Single edits to a minibinder against a GIY-YIG nuclease family protein

The target is a GIY-YIG nuclease family protein from Gammaproteobacteria.

Target sequence: MNISLARLDAREKWSVYLILASDTSLYCGITNDVERRFKQHQTGKGAKYFRGRQPVKVAWQLNNLTHRQAAAIEPKIKKLSRKRKCQLVNQQSNYSELEQILATK

Starting binder sequence: SEEEEDERLFRLRLRMFKEAVAYLVRTGRAKKGGEKAFIEKVAKRVEKVLGKKGAKEFKKEAKKIYKRALEEAKANQ

Computed backbone of the complex, before any changes:
């Protein structure tokens, strides 16, 4: 069976993440390999966001998502206030806790 | 309570500044103007975000954070 079909997305392990930047902002993205993506951001091969900011560390991540799930979650996290993003980081929120944060307000 | 959550968020944001300083020093991105100039630059950012209380608390530890990050950079060379 060829695994290049749409079902491959269900087997890929996607993550949503927040990266602490050197100006202390929190950058939200998605990827199927957080370590590789972080290195891309570090070396100038990633998001333009890091052209004037250094990626300090992955402050929070949520793993084991399908691509569709990650793509749906990303914009919702981007819309969160800084306070709510910090809540995710401080609590190291799992999926259920993230849903609770997204449902409030 | 709201006061307790605000205090936790203040401490988290202050910690984020400290982590950013350590990273920038460790990776050689804080050399311009030396330790004092760099710490004052960051403290101005801290004051803008966390007020005078935040800047004062940042400065209490900033020199130690800077020096430790330099030693860590040497150990990794």
């Amino acid at each position: 069976m060829n695994i290049s079909l749409a079902r491959l997305d269900a087997r890929e392990k996607w993550s949503v993440y927040l990266i602490l930047a050197s100006d202390t902002s929190l950058y939200c993205g998605i990827t199927n390999d957080v370590e590789r993506r972080f290195k891309q951001h570090q070396t100038g091969k990633g998001a333009k966001y890091f052209r004037g900011r250094q990626p300090v560390k992955v402050a929070w991540q949520l793993n084991n998502l399908t691509h569709r799930q990650a793509a749906a979650i990303e914009p919702k996290i981007k819309k969160l206030s800084r306070k709510r993003k910090c809540q995710l980081v401080n609590q190291q929120s799992n999926y259920s806790e993230l849903e609770q944060i997204l449902a409030t307000k | 309570s709201e006061e307790e959550e605000d205090e936790r968020l203040f401490r988290l944001r202050l910690r984020m500044f400290k982590e950013a300083v350590a990273y920038l020093v460790r990776t050689g991105r804080a050399k311009k103007g030396g330790e004092k100039a760099f710490i004052e630059k960051v403290a101005k950012r801290v004051e803008k975000v966390l007020g005078k209380k935040g800047a004062k608390e940042f400065k209490k530890e900033a020199k130690k954070i800077y020096k430790r990050a330099l030693e860590e950079a040497k150990a990794n060379q």

All structures and binding effects described here are computed estimates that only experiments could confirm.

The first variant, L12I, alters a leucine in the binder's first helix that rests against the target's Cys86, Val89 and Asn90. The edit is predicted to be harmful, and the starting sequence remains the working design. Ile12 loses Val89, probably because its side chain branches closer to the backbone and fits less well.

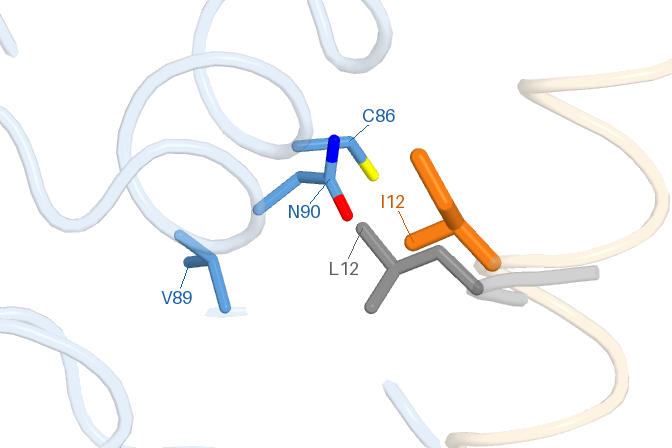
L12I beside target Cys86, Val89 and Asn90, with the old side chain gray, the new one orange and target residues blue. Dashes in these pictures mark polar contacts in a single prediction; some don't hold up in repeat predictions, and the text doesn't count them.

A20S changes a first-helix alanine that touches Ser22 in a target loop. Predicted to be helpful, it joins the working design. Ser20 keeps that contact and hydrogen-bonds to the backbone of target Ala21, suggesting that a small hydroxyl suits this spot. Shifts elsewhere may contribute: binder Arg13 leaves the like-charged target Arg82 to bond with Thr24, and binder Phe38 and Val42 settle against the loop.

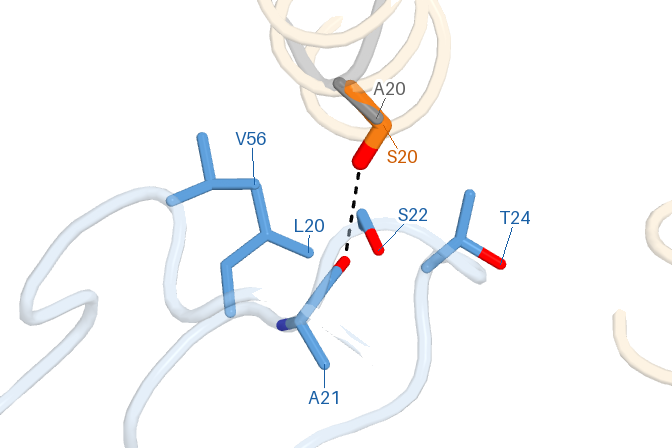
A20S with target Ala21, Ser22 and Thr24.

R45F replaces a second-helix arginine that forms a salt bridge and a backbone hydrogen bond with target Asp23, although it lies near the target's positive Arg82. The prediction is that the edit is very harmful. No reliable binding arrangement emerges, and the likely cause is that phenylalanine can make neither bond to Asp23.

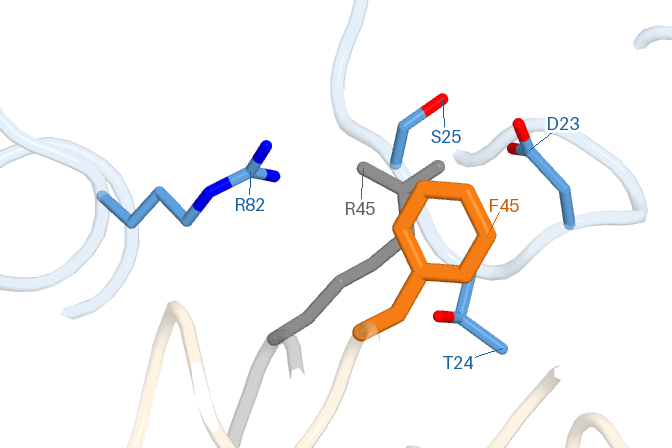
R45F, laid onto the earlier design's pose, with target Asp23 and Arg82.

In Y23M, the residue replaced is a first-helix tyrosine lying against the target's Gln54 and Val56. This edit is predicted to be harmless but brings no gain, so tyrosine stays. Met23 touches only Gln54, which suggests that the ring and its Val56 contact are dispensable.

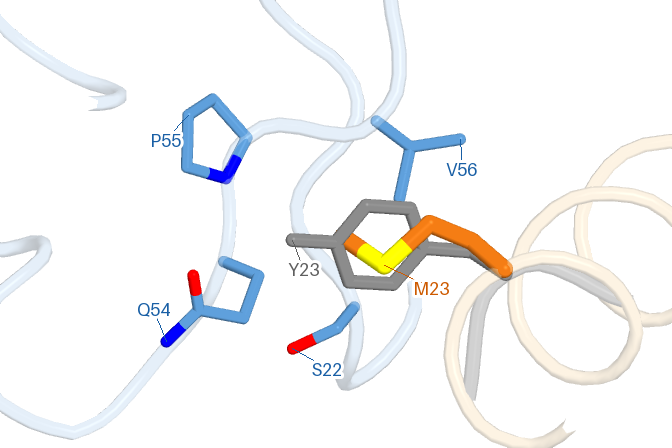
Y23M with target Gln54 and Val56.

Glu5, early in the binder's first helix, only grazes target Gln87. Shortening it with E5S is predicted to be harmful. Ser5 has no lasting contact with the target, and binder Arg13 drifts from Thr24 back toward Arg82. That shift may matter, since the direct contact lost is so slight.

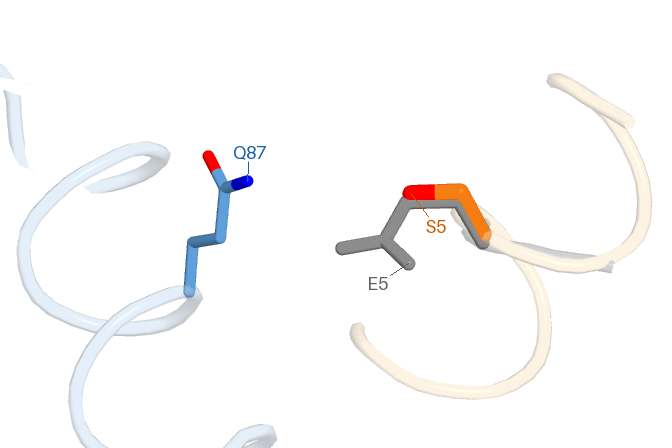
E5S with target Gln87.

E19Q removes the charge from a first-helix glutamate that lies along target Lys57 and forms a salt bridge with it. The modelled effect is very harmful. Gln19 rests on target Leu20 instead, and a new hydrogen bond from binder Arg15 to Asn90 does not compensate. Glutamine is similar in size to glutamate, so charge is probably what counts.

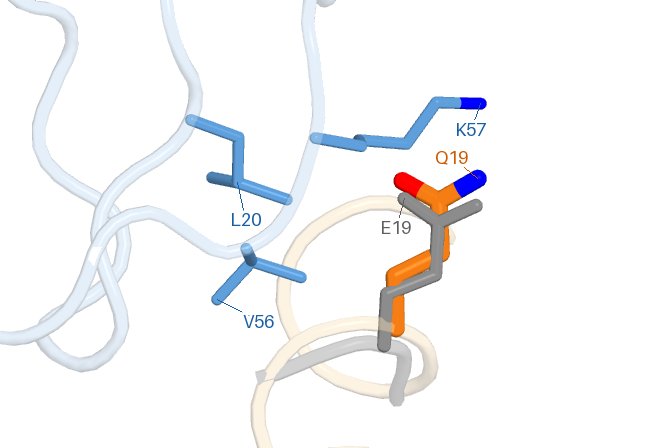
E19Q with target Leu20 and Lys57.

S20M replaces the binder serine that bonds to the target's Ala21 backbone and touches Ser22. It is predicted to be highly harmful, and the complex cannot be modelled with confidence. Methionine lacks the hydroxyl and is probably too long for a space that accommodates alanine or serine.

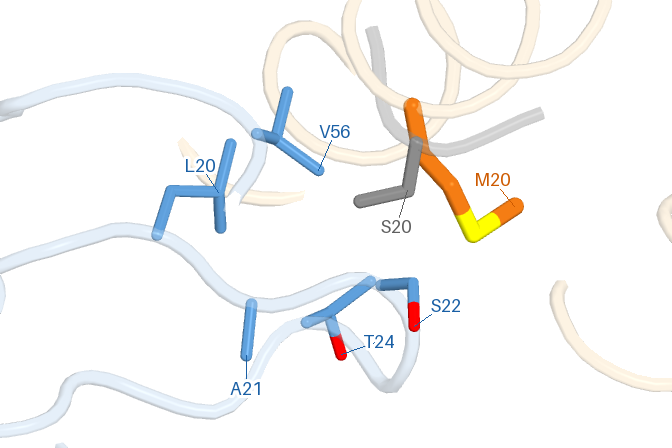
S20M with target Ala21 and Ser22.

With L12Q, a polar side chain replaces the leucine facing target Cys86, Val89 and Asn90. A strongly harmful effect is predicted. Gln12 gains a hydrogen bond to the Cys86 backbone but, like isoleucine, loses Val89. The site appears to need both the shape and the nonpolar character of leucine.

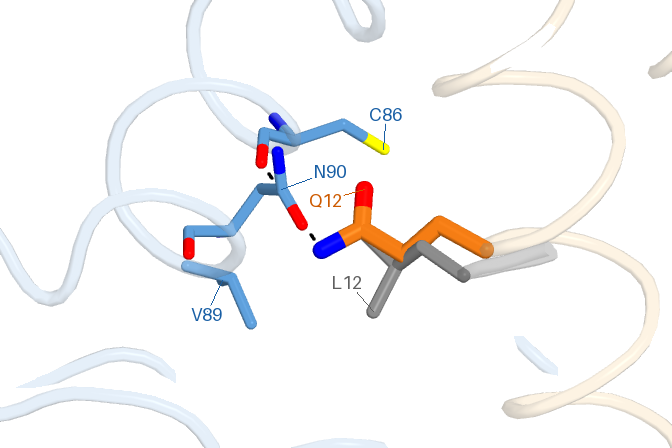
L12Q with target Cys86, Val89 and Asn90.

R29A trims an arginine in the binder's loop that leans on target Gln54. The edit is predicted to be very harmful. Ala29 scarcely reaches Gln54, while binder Phe38 and Val42 lose their contacts with target Asp23 and Thr24. The long side chain may help seat the binder as a whole.

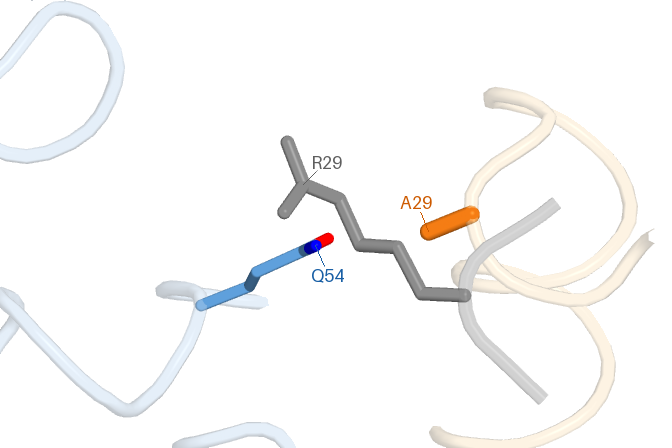
R29A with target Gln54.

The binder's Arg15, in the first helix, makes only glancing contact with target Asn90. R15Y is predicted to be markedly harmful, even though Tyr15 forms a hydrogen bond to target Lys57. The contacts do not explain this result.

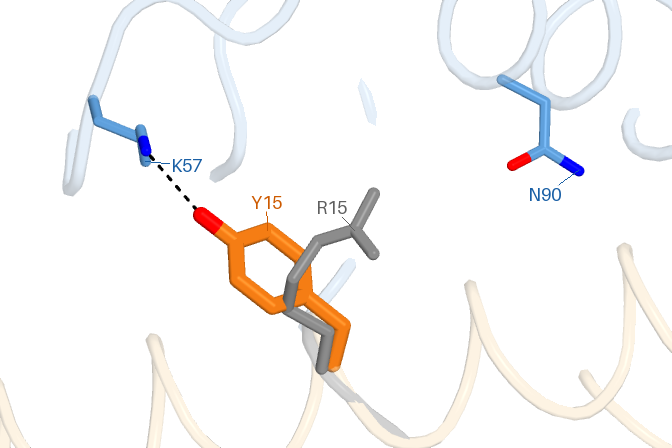
R15Y with target Lys57 and Asn90.

R29P puts proline in place of the loop arginine that rests on target Gln54. In the prediction, this is severely harmful. Pro29 makes no consistent target contact, and the binder's Ser20 bond to Ala21 and Phe38 contact with Asp23 both disappear. As with alanine, lost reach is a plausible cause, and proline may also distort the loop.

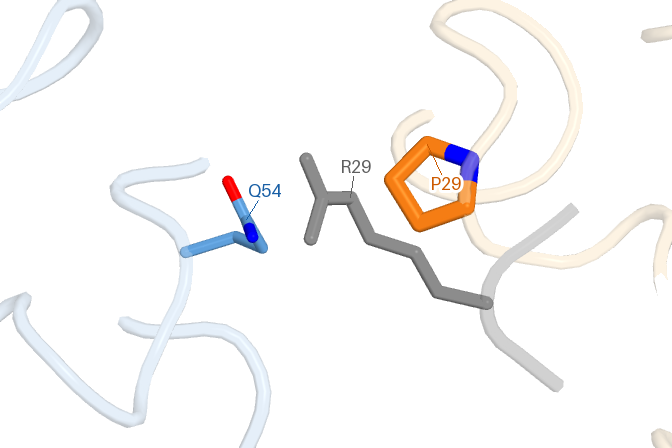
R29P with target Gln54.

F38N exchanges a second-helix phenylalanine, which lies against target Asp23, for a small polar residue. The variant carries a very harmful predicted effect and yields no dependable model of the complex. The ring may supply surface against the target loop, support the binder's own fold, or both.

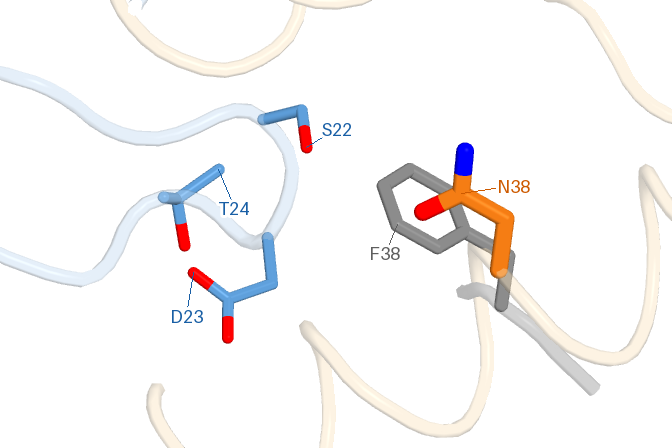
F38N with target Ser22, Asp23 and Thr24.

One turn along that helix, V42T alters a valine in contact with target Thr24. The edit is predicted to be harmless, with no real improvement, and valine is retained. Thr42 keeps the contact, probably because it has nearly the same branched shape.

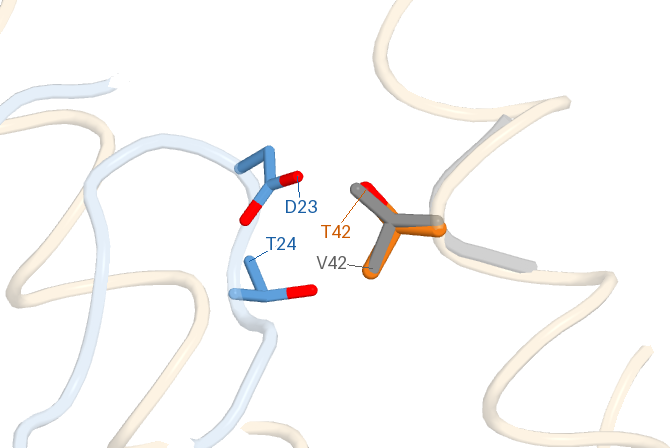
V42T with target Asp23 and Thr24.

L24F enlarges a first-helix leucine that touches target Ser22. It is predicted to be very harmful. Phe24 still meets Ser22, but binder Phe38 loses target Asp23, so the added bulk may disturb the way the helices sit against this loop.

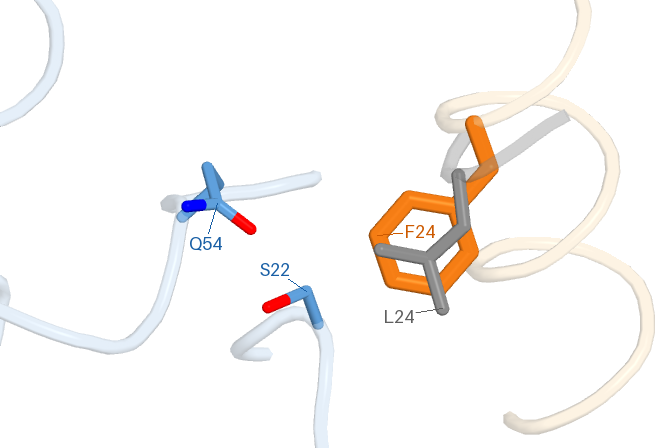
L24F with target Ser22 and Gln54.

L24R gives the same leucine position, beside target Ser22, a long charged side chain. The predicted effect is harmful, though less so than with phenylalanine. Arg24 keeps the contact and adds a hydrogen bond to the Ser22 backbone, while binder Arg13 moves back toward Arg82. Together, the two substitutions suggest that a compact fit matters more here than an extra bond.

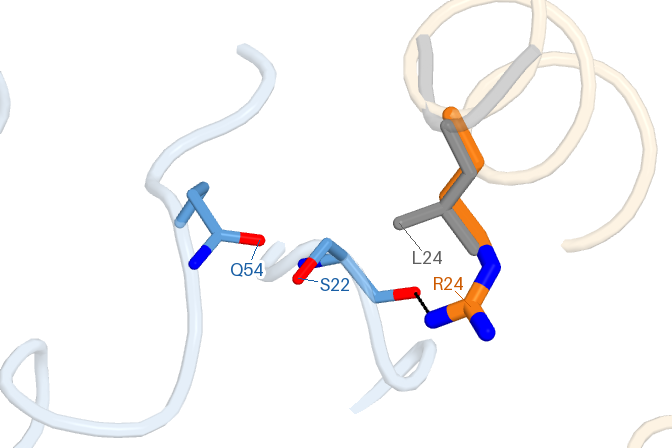
L24R with target Ser22 and Gln54.

F38L substitutes a smaller nonpolar residue for the phenylalanine against target Asp23. This edit is predicted to be strongly harmful. Leu38 still touches Asp23, but binder Arg13 loses Thr24 and binder Val49 loses Lys83. Alongside the asparagine result, this implies that the ring's size or shape matters beyond its nonpolar character.

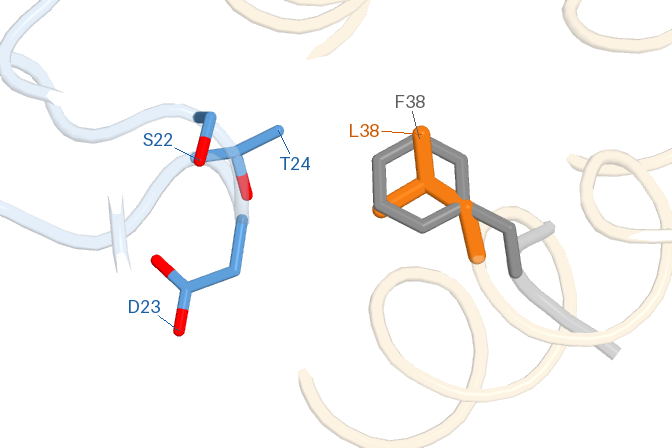
F38L with target Ser22, Asp23 and Thr24.

Phe17, in the binder's first helix, just brushes target Thr24. F17L is predicted to be very harmful, leaving no trustworthy placement of the binder. So faint a contact cannot account for this, and the ring may instead brace the binder's own core.

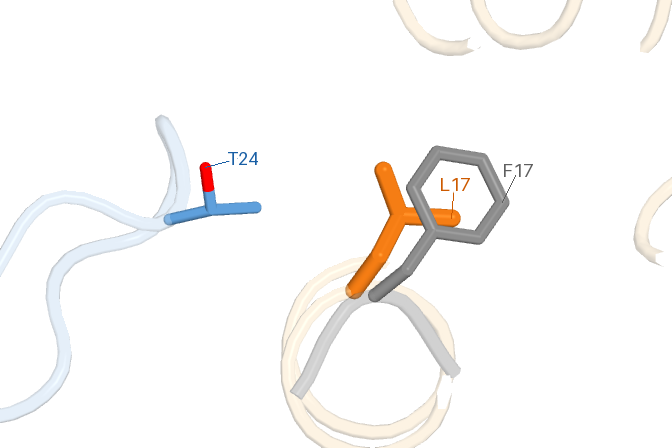
F17L with target Thr24.

R13Q neutralizes a first-helix arginine that hydrogen-bonds to target Thr24 in the working design and sits near target Arg82 in several other variants. The edit is predicted to be helpful and is carried forward. Gln13 hydrogen-bonds to Arg82, and binder Arg45 gains closer contact with Asp23. The likely benefit is that a potential repulsion between positive charges becomes a favorable polar pairing.

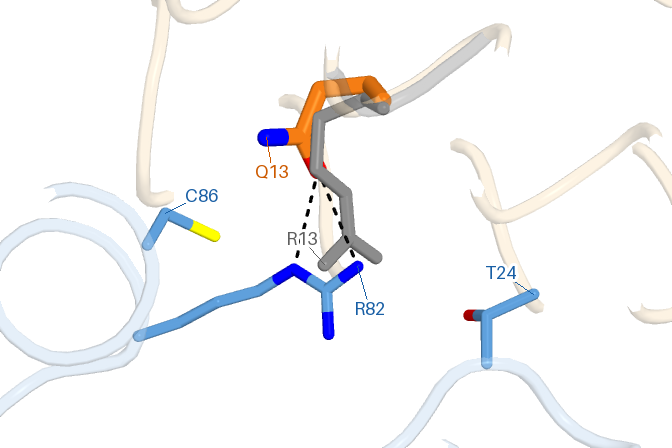
R13Q with target Thr24, Arg82 and Cys86.

The best design overall combines A20S and R13Q. It has a confidently modelled interface and is predicted to be a large improvement on the starting binder.

Final binder sequence: SEEEEDERLFRLQLRMFKESVAYLVRTGRAKKGGEKAFIEKVAKRVEKVLGKKGAKEFKKEAKKIYKRALEEAKANQ

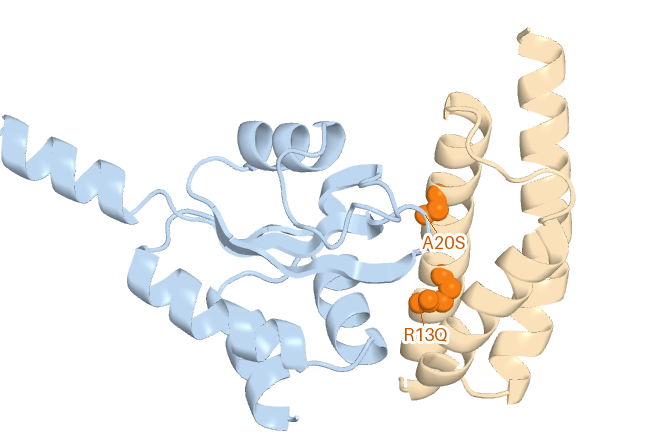
The final complex, with the target pale blue, the binder pale orange and the side chains changed by A20S and R13Q as orange spheres.

The predictions favor a binder that fits closely around the target loop at Ser22 and Asp23. Binder position 20 does best with a small hydroxyl that reaches the Ala21 backbone, position 24 with leucine, position 38 with an aromatic ring, and position 45 with an arginine paired to Asp23. Position 42, against target Thr24, accepts valine or threonine.

Along the target helix, the predictions favor leucine at binder position 12 against Cys86, Val89 and Asn90, and a neutral polar residue at position 13 facing Arg82. Binder Leu9 and Met16 add nonpolar contacts but were not varied. Elsewhere, position 19 is best left negative opposite target Lys57, and position 29 needs a long side chain such as arginine to reach Gln54, while position 23 tolerates methionine in place of tyrosine.

The models argue against added bulk at binder positions 20 and 24, a smaller side chain at 38, a positive charge at 13, and loss of either salt bridge. They also favor keeping Glu5, Arg15 and Phe17, whose light contact with the target understates their predicted importance. A new hydrogen bond is not enough by itself: those gained at positions 12, 15 and 24 all come with poorer predicted binding.